The target is the bacillithiol system redox-active protein YtxJ from Bacillaceae.

Target sequence: MELLTTKEAFEQAVKNNASLVLLKHSLTCPISSKAKRQFVKFHENHEVPSYIIHIQENRDLSDYVAEYFGIKHESPQVFLIKNGEVIFDASHWNVTAKKLEKVVQ

Starting binder, a nanobody (VHH), numbered sequentially along its chain: QWQLVESGGGLVQAGGSLRLSCTASGFTSDNYVMGWYRQTAGNEREWVAFIAVDGYTEYADSVKGRFTISRDNAKNTVYLQMNSLKPEDTAVYYCATDDLDSDDEPSWGQGTPVTVSS

In silico complex, binder last:
């Protein structure tokens, strides 16, 4: 599980992985604490490359991700990305291991 | 299992106000959020606001400054005061709650319709 802090690292993660999951995590939001716990639970049970953006520390990157995929910024927010395309996204208390497991195959 | 009952919806003219209520029962958590989503026909539910047990609140940008969420822990009730209503606020408003200490999915109410006319 890897922290992304730059646009270049984000782009490399998308380009270099056929499948990846990305969490936009709010350090101050209690919903995001549960979302991160769910994300970690998913990662522990699957061999999918997993990345986190800390929104408060990396607002420019967080906004760039919304532009890159054409998907409105939410916090917390999770993406499942396959071959450079978002095939699933969820936000707030819809960020759960169960929902990720249903779409990861 | 949480049971949620919404009330306070109705028809109001643009610029007007409504106050939604949501009463929760059957919960046993000391660490939870309650909040509101809204849904228009043919669209997914859109998050509006939440309040945590410690009083922490967040709002969607589209309602910030116009809507206020509050709670009465003695009544297990959350309120959404909706001011300066616009026609685009027309939706079915759903109360929801999430136990932050469990892996359970959120619980949802049945929804209360709000219509804002021009």
């Amino acid at each position: 599980m890897e922290l992304l802090t730059t646009k270049e690292a984000f782009e490399q993660a998308v380009k270099n992985n056929a499948s990846l999951v990305l969490l936009k995590h709010s350090l101050t939001c209690p919903i995001s604490s549960k979302a991160k716990r769910q994300f970690v639970k998913f990662h522990e049970n699957h061999e999918v490359p997993s990345y986190i953006i800390h929104i408060q520390e990396n607002r420019d990157l967080s906004d760039y991700v919304a532009e890159y995929f054409g998907i409105k910024h939410e916090s917390p927010q999770v993406f499942l990305i396959k071959n450079g395309e978002v095939i699933f996204d969820a936000s707030h208390w819809n960020v759960t291991a169960k929902k990720l497991e249903k779409v990861v195959q | 299992q949480w049971q949620l009952v919404e009330s306070g919806g109705g028809l109001v003219q643009a610029g007007g106000s409504l106050r939604l209520s949501c009463t929760a029962s059957g919960f046993t958590s000391d660490n939870y959020v309650m909040g509101w989503y809204r849904q228009t026909a043919g669209n997914e539910r859109e998050w509006v606001a939440f309040i945590a047990v410690d009083g922490y609140t967040e709002y969607a940008d589209s309602v910030k400054g116009r809507f206020t969420i509050s709670r009465d822990n003695a009544k297990n009730t959350v309120y959404l005061q909706m001011n300066s209503l616009k026609p685009e606020d027309t939706a079915v408003y759903y109360c929801a709650t999430d136990d932050l200490d469990s892996d359970d999915e959120p619980s949802w109410g049945q929804g209360t319709p709000v219509t804002v006319s021009s």

All structures and effects on binding here are computed, so they are plausible estimates rather than measurements.

Step 1. Does p.Ala52Gly cost the binder anything in binding to the target?

Prediction: Yes, some binding is lost, and the starting design remains the parent sequence, the best so far on which each step builds. Ala52 in the binder's CDR2 only grazes target Pro30, yet with glycine no reliable binding pose emerges. Glycine removes a methyl group and frees the backbone, so the loop may hold its shape less well.

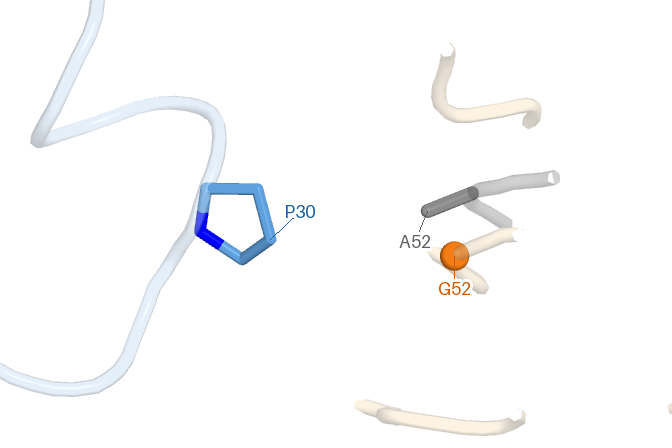
The binder mutation p.Ala52Gly beside target Pro30, with the old side chain in gray, the new in orange and target residues in blue. In every panel, a dashed line is a polar contact in that particular model; a bond that most other predictions lack is treated as absent in the text.

Step 2. True or false: p.Glu58Trp would cost the binder some of its binding to the target.

Prediction: True, binding is lost, and the parent sequence stays. Glu58 in CDR2 makes marginal contact with target Cys29, and the tryptophan variant cannot be placed with confidence. A bulky ring may fit poorly where a flexible acid sits at the edge of the interface.

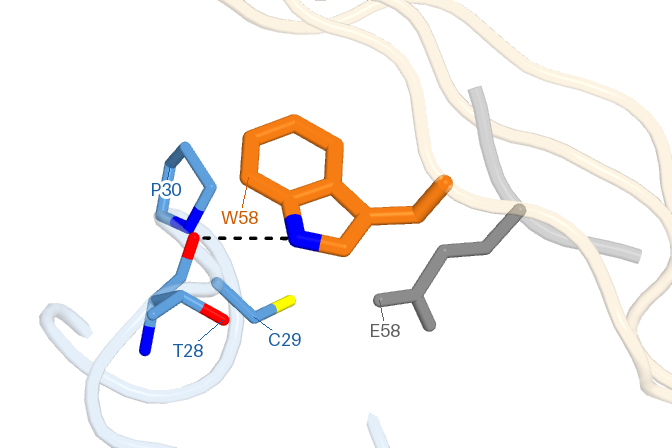
The mutation p.Glu58Trp with target Thr28, Cys29 and Pro30.

Step 3. Can p.Val33Ala + p.Phe50Leu be regarded as beneficial for engagement of the target?

Prediction: Yes, the pair is beneficial and enters the parent sequence. In CDR1, Ala33 keeps the contacts valine makes with target Ile31 and Trp93. In CDR2, Leu50 also retains these partners but gives up phenylalanine's contacts with target Cys29 and Pro30. Binder Ala52 now rests against target Pro30 and binder Leu100 against target Ile31, although binder Asp103 loses its salt bridge to target Arg37. Smaller nonpolar side chains may let the surfaces settle closer, but neither mutation can be credited alone.

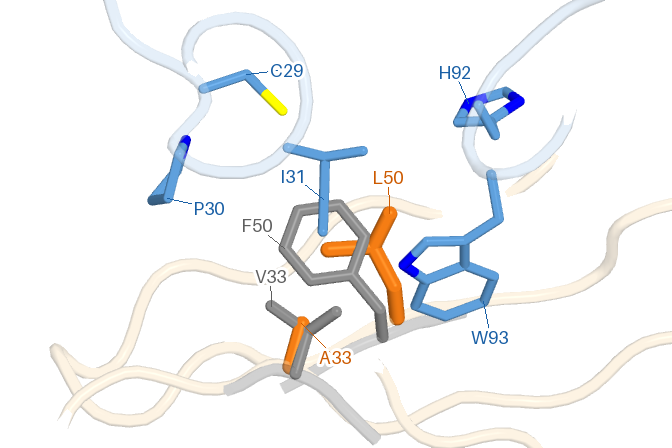
The mutations p.Val33Ala + p.Phe50Leu with target Cys29, Pro30, Ile31, His92 and Trp93.

Step 4. Does p.Ala96Val cost us anything in binding to the target?

Prediction: No, it gains a great deal of binding and is carried forward. Binder position 96, in CDR3, lies against target Trp93 before and after, and valine's extra methyl groups probably fill space beside the indole ring. Framework Trp47 of the binder now reaches that ring too. Binder Asp103 regains its salt bridge to target Arg37 while losing its links to target Gln38 and Lys41, and binder Ala33 loses contact with target Ile31.

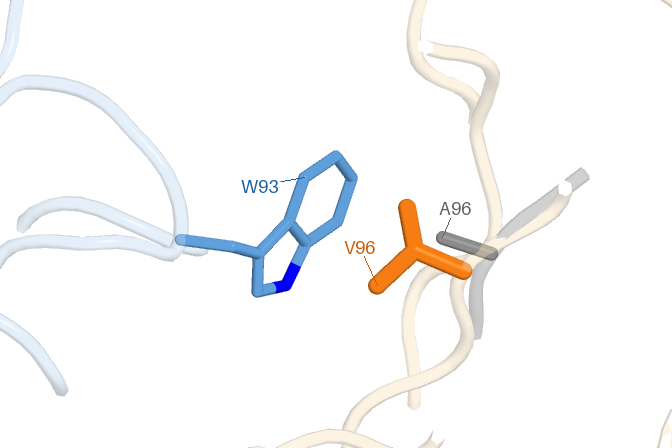
The mutation p.Ala96Val beside target Trp93.

Step 5. True or false: p.Ala33Phe + p.Ser102Glu would cost the binder some of its binding.

Prediction: True, much binding is lost, and neither mutation is kept. In the parent sequence, Ala33 touches target Trp93, and Ser102 in CDR3 has backbone hydrogen bonds with target Lys34 and Arg37. The variant has no dependable pose. Phenylalanine may crowd the target's tryptophan, or glutamate may disturb CDR3, and this step cannot separate the effects.

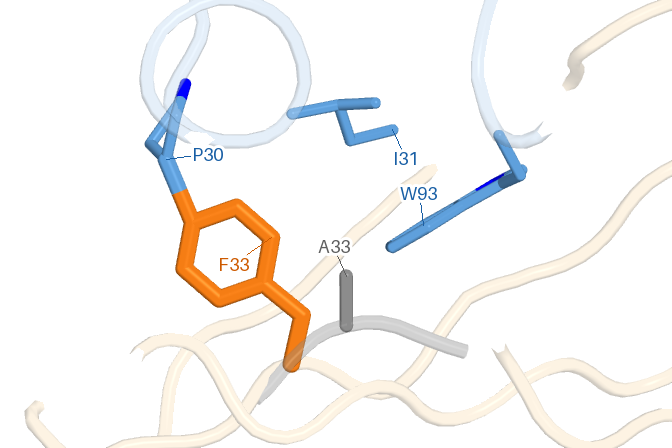
The mutation p.Ala33Phe with target Pro30, Ile31 and Trp93.

Step 6. Can p.Glu105Asp be regarded as beneficial for engagement of the target?

Prediction: No, it is inconsequential, and the parent sequence is unchanged. Glu105 in CDR3 only skims target Thr96 and Lys98, whereas the shorter aspartate forms a salt bridge with that lysine. The pairing may add little because water competes well for charges at a protein surface.

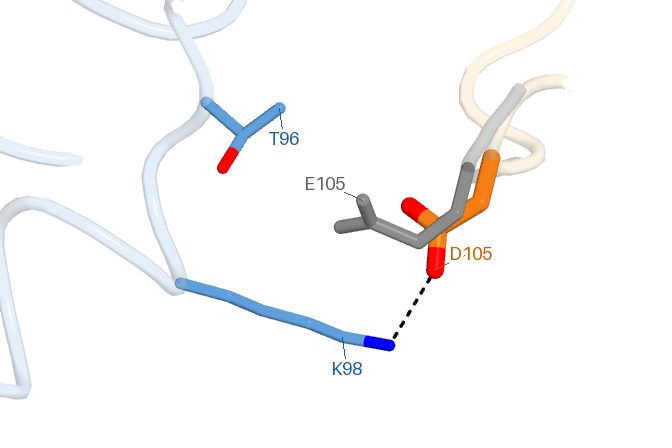
The mutation p.Glu105Asp with target Thr96 and Lys98.

Step 7. Does p.Met34Arg cost us anything in binding to the target?

Prediction: No cost; binding holds at about the same level, so the parent sequence stays. Methionine and arginine at this CDR1 position both have only glancing contact with target Trp93. The side chain seems to contribute little to the interface, which would explain why a new charge is tolerated.

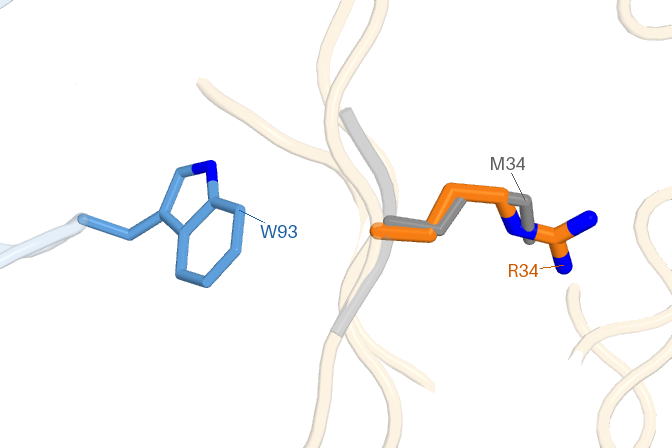
The mutation p.Met34Arg near target Trp93.

Step 8. True or false: p.Met34Arg + p.Glu58Asp + p.Glu105Asp would cost the binder some of its binding.

Prediction: False; it gains binding, and all three mutations join the parent sequence. Binder Arg34 still grazes target Trp93, and binder Asp105 again pairs with target Lys98. Binder Asp58 has no stable partner, where glutamate brushes target Cys29 and Ser75. Elsewhere, binder Leu100 gains packing against target Lys34. Since p.Met34Arg and p.Glu105Asp are each neutral alone, the gain may come from p.Glu58Asp or from the combination. The contacts do not settle which.

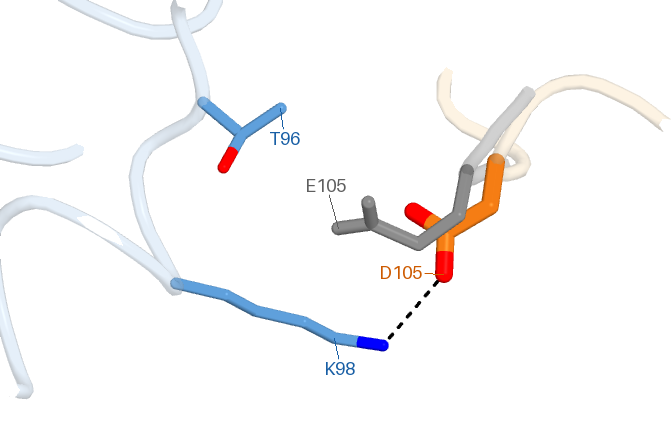
The p.Glu105Asp site of the triple mutant, with target Thr96 and Lys98.

Step 9. Can p.Asp99Phe be regarded as beneficial for engagement of the target?

Prediction: No, it is detrimental and is dropped. This CDR3 position keeps its backbone hydrogen bond to target Lys34, but neighbouring binder Leu100 stops packing against that lysine. The effect is probably indirect, with aspartate supporting the loop's shape better than a large hydrophobic ring does.

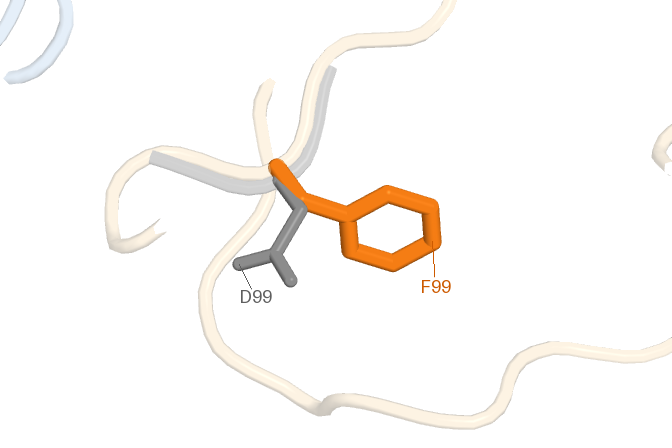
The mutation p.Asp99Phe, with no target residue near enough to be drawn.

Step 10. Does p.Ala33His + p.Arg34Tyr cost us anything in binding to the target?

Prediction: Yes, binding falls sharply, and the parent sequence stands. Binder His33 lies against target Ile31 instead of Trp93, while binder Tyr34, like arginine, hardly reaches the tryptophan. Binder Asp98 loses its hydrogen bond to target Trp93, and binder Leu100 its contact with target Ile31. The larger histidine may displace CDR3, though tyrosine could share the blame.

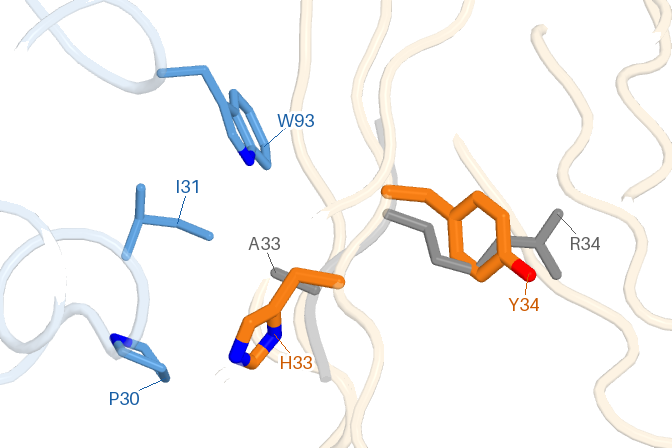
The mutations p.Ala33His + p.Arg34Tyr with target Pro30, Ile31 and Trp93.

Step 11. True or false: p.Leu100Gly would cost the binder some of its binding.

Prediction: True, the loss is large, and leucine stays. Leu100 in CDR3 nestles against target Pro30, Ile31 and Lys34 and has a backbone hydrogen bond with target Arg37. With glycine, no convincing complex is found. Removing the side chain presumably leaves this nonpolar patch uncovered and loosens the loop.

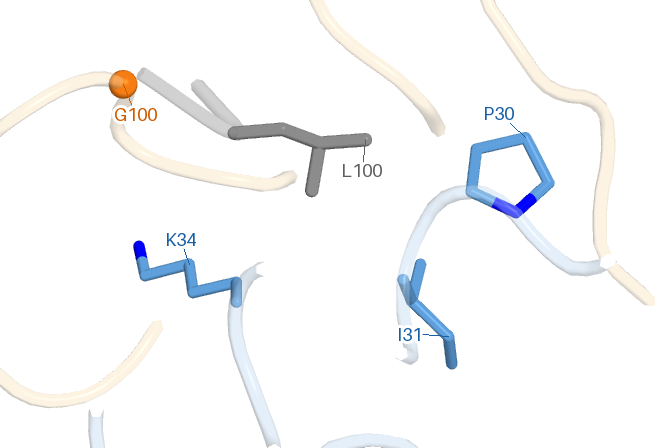
The p.Leu100Gly variant laid onto the pose of the parent sequence, with target Pro30, Ile31 and Lys34.

Step 12. Can p.Tyr56Ser + p.Val96Ala + p.Asp105Glu be regarded as beneficial for engagement of the target?

Prediction: No, the set is strongly detrimental and is discarded. In the parent sequence, Tyr56 of CDR2 covers target Cys29 and Pro30, Val96 meets target Trp93, and Asp105 pairs with target Lys98. The variant's placement is uncertain. Undoing step 4 probably hurts, and losing the tyrosine ring may add to it, but their shares are unknown.

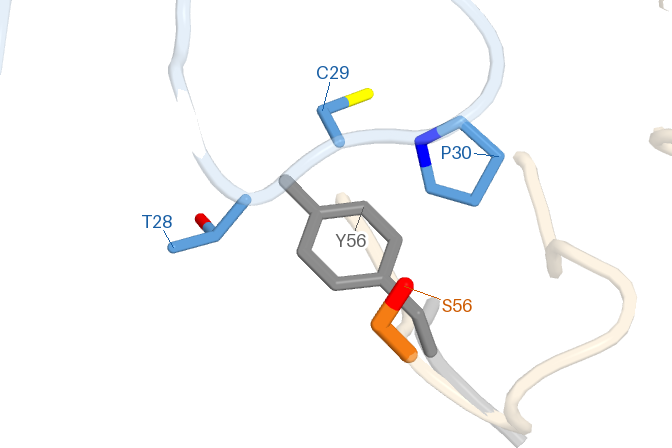
The mutation p.Tyr56Ser with target Thr28, Cys29 and Pro30.

Step 13. Does p.Leu100Glu cost us anything in binding to the target?

Prediction: Yes, a great deal, so it is not kept. Binder Glu100 preserves the backbone hydrogen bond with target Arg37 but none of leucine's packing against target Pro30, Ile31 and Lys34. Target Trp93 also loses its contact with binder Ala33 and its hydrogen bond with binder Asp98. A carboxylate appears to suit this patch poorly, despite the positive charges nearby.

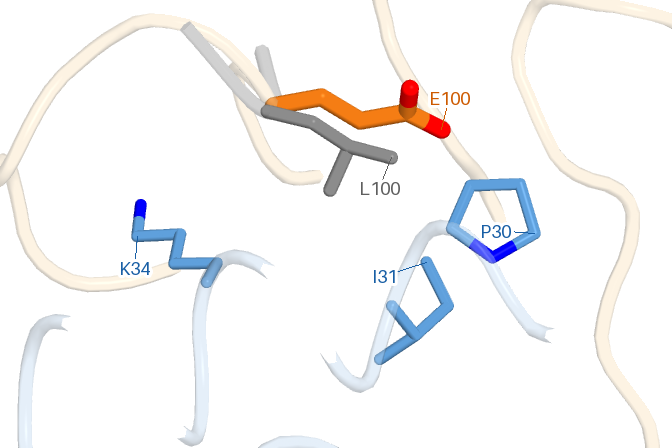
The mutation p.Leu100Glu with target Pro30, Ile31 and Lys34.

Step 14. True or false: p.Leu100Asp would cost the binder some of its binding.

Prediction: True, binding drops steeply, and the parent sequence is retained. Aspartate likewise keeps the backbone bond with target Arg37 and loses leucine's packing. Binder Ser102 and Asp103 let go of that arginine, and binder Ala33 of target Trp93. This suggests that nonpolar contact at binder position 100 also helps to align the polar contacts around it.

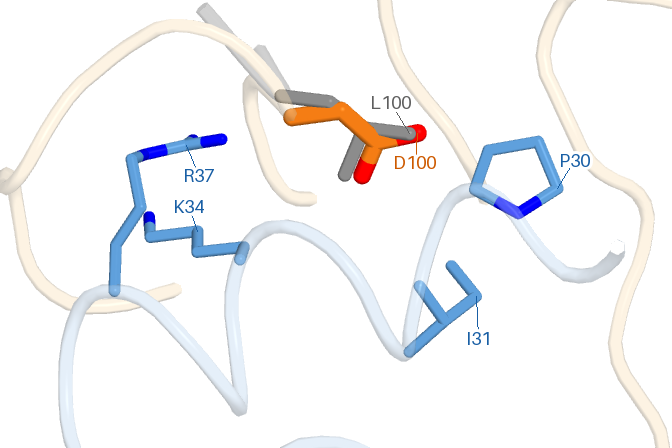
The mutation p.Leu100Asp with target Pro30, Ile31, Lys34 and Arg37.

Step 15. Can p.Gly35Trp + p.Ala52Leu + p.Asp104Ile be regarded as beneficial for engagement of the target?

Prediction: No, the set is highly detrimental, and none of it is carried forward. In the parent sequence, Gly35 of CDR1 lies just within reach of target Trp93, Ala52 touches target Pro30, and Asp104 of CDR3 has a backbone hydrogen bond with target Lys34. The variant yields no trustworthy pose. Added bulk in tight spaces is a plausible cause, though no single mutation is isolated.

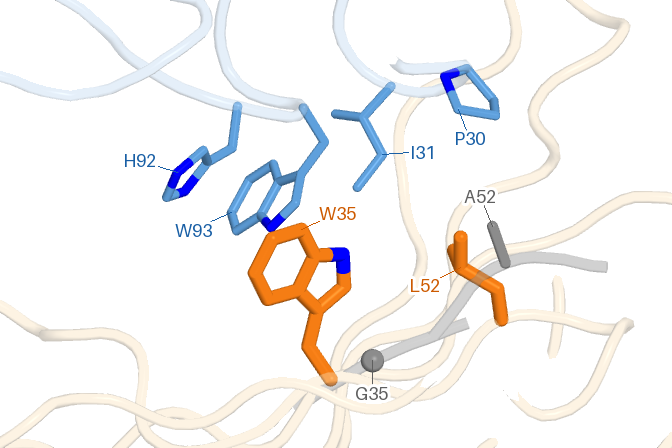
The mutations p.Gly35Trp + p.Ala52Leu with target Pro30, Ile31, His92 and Trp93.

Step 16. Does p.Tyr56Val + p.Leu100Ile cost us anything in binding to the target?

Prediction: Yes, much binding is lost, and the pair is dropped. Binder Val56 has no lasting contact where tyrosine covers target Cys29 and Pro30. Binder Ile100 keeps target Pro30, Ile31 and the backbone bond with Arg37, but no longer meets target Lys34. Valine's short reach, isoleucine's different branching or both may be responsible, so being hydrophobic does not seem to be enough.

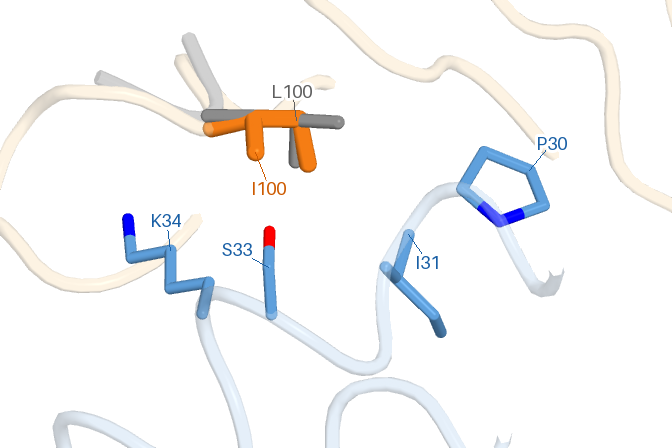
The mutation p.Leu100Ile with target Pro30, Ile31, Ser33 and Lys34.

Step 17. True or false: p.Ala33Leu + p.Gly35Leu would cost the binder some of its binding.

Prediction: True, the loss is severe, and the parent sequence stays. Binder Ala33 rests against target Trp93 and binder Gly35 just brushes it. With leucine at both CDR1 positions, the binder cannot be positioned reliably. The larger side chains may occupy room that the target's ring needs.

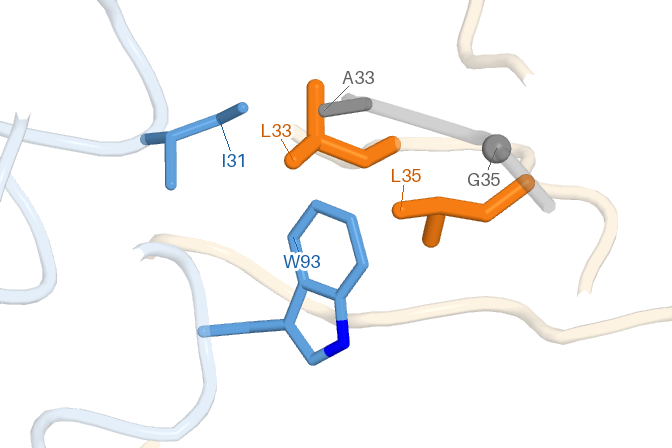
The mutations p.Ala33Leu + p.Gly35Leu with target Ile31 and Trp93.

The best design overall comes from step 8 and carries p.Val33Ala + p.Met34Arg + p.Phe50Leu + p.Glu58Asp + p.Ala96Val + p.Glu105Asp. It is predicted to bind far better than the starting design, with moderate confidence in the modelled interface.

Final sequence: QWQLVESGGGLVQAGGSLRLSCTASGFTSDNYARGWYRQTAGNEREWVALIAVDGYTDYADSVKGRFTISRDNAKNTVYLQMNSLKPEDTAVYYCVTDDLDSDDDPSWGQGTPVTVSS

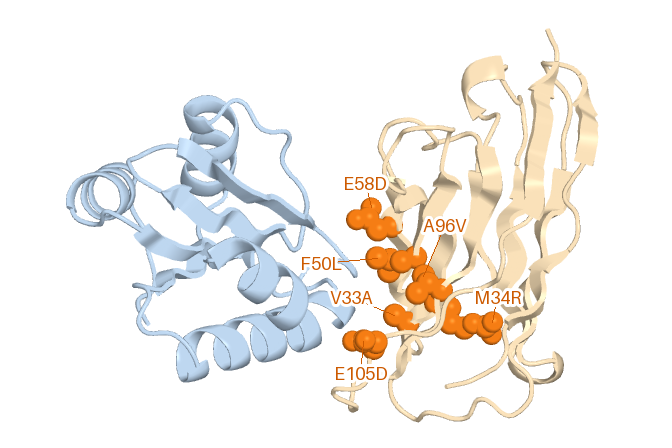
The whole final complex, with the target in pale blue, the binder in pale orange and side chains that differ from the start as orange spheres.

The predictions favor a binder that fits snugly around target Trp93. Binder Ala33, Tyr37, Trp47, Leu50, Val96, Asp98 and Pro106 line this mostly nonpolar pocket, and valine in place of alanine at position 96 is the clearest single gain. They also favor covering the target's Cys29, Pro30 and Ile31 patch, with a small alanine at binder position 52, an aromatic tyrosine at 56 and, best supported of all, leucine at 100.

On the polar side, the favored CDR3 is acidic. Its Asp98, Asp103 and Asp105 pair with target Lys34, Arg37 and Lys98 respectively, and backbone hydrogen bonds tie the loop to target Lys34 and Arg37, although an added salt bridge alone need not improve predicted binding.

The changes to avoid in the binder are glycine or an acid at 100, glycine at 52, tryptophan at 58 and phenylalanine at 99. Bulky residues at 33 and 35 also look unfavorable, though they appear only alongside other mutations, so the predictions favor keeping both positions small and leaving room for target Trp93.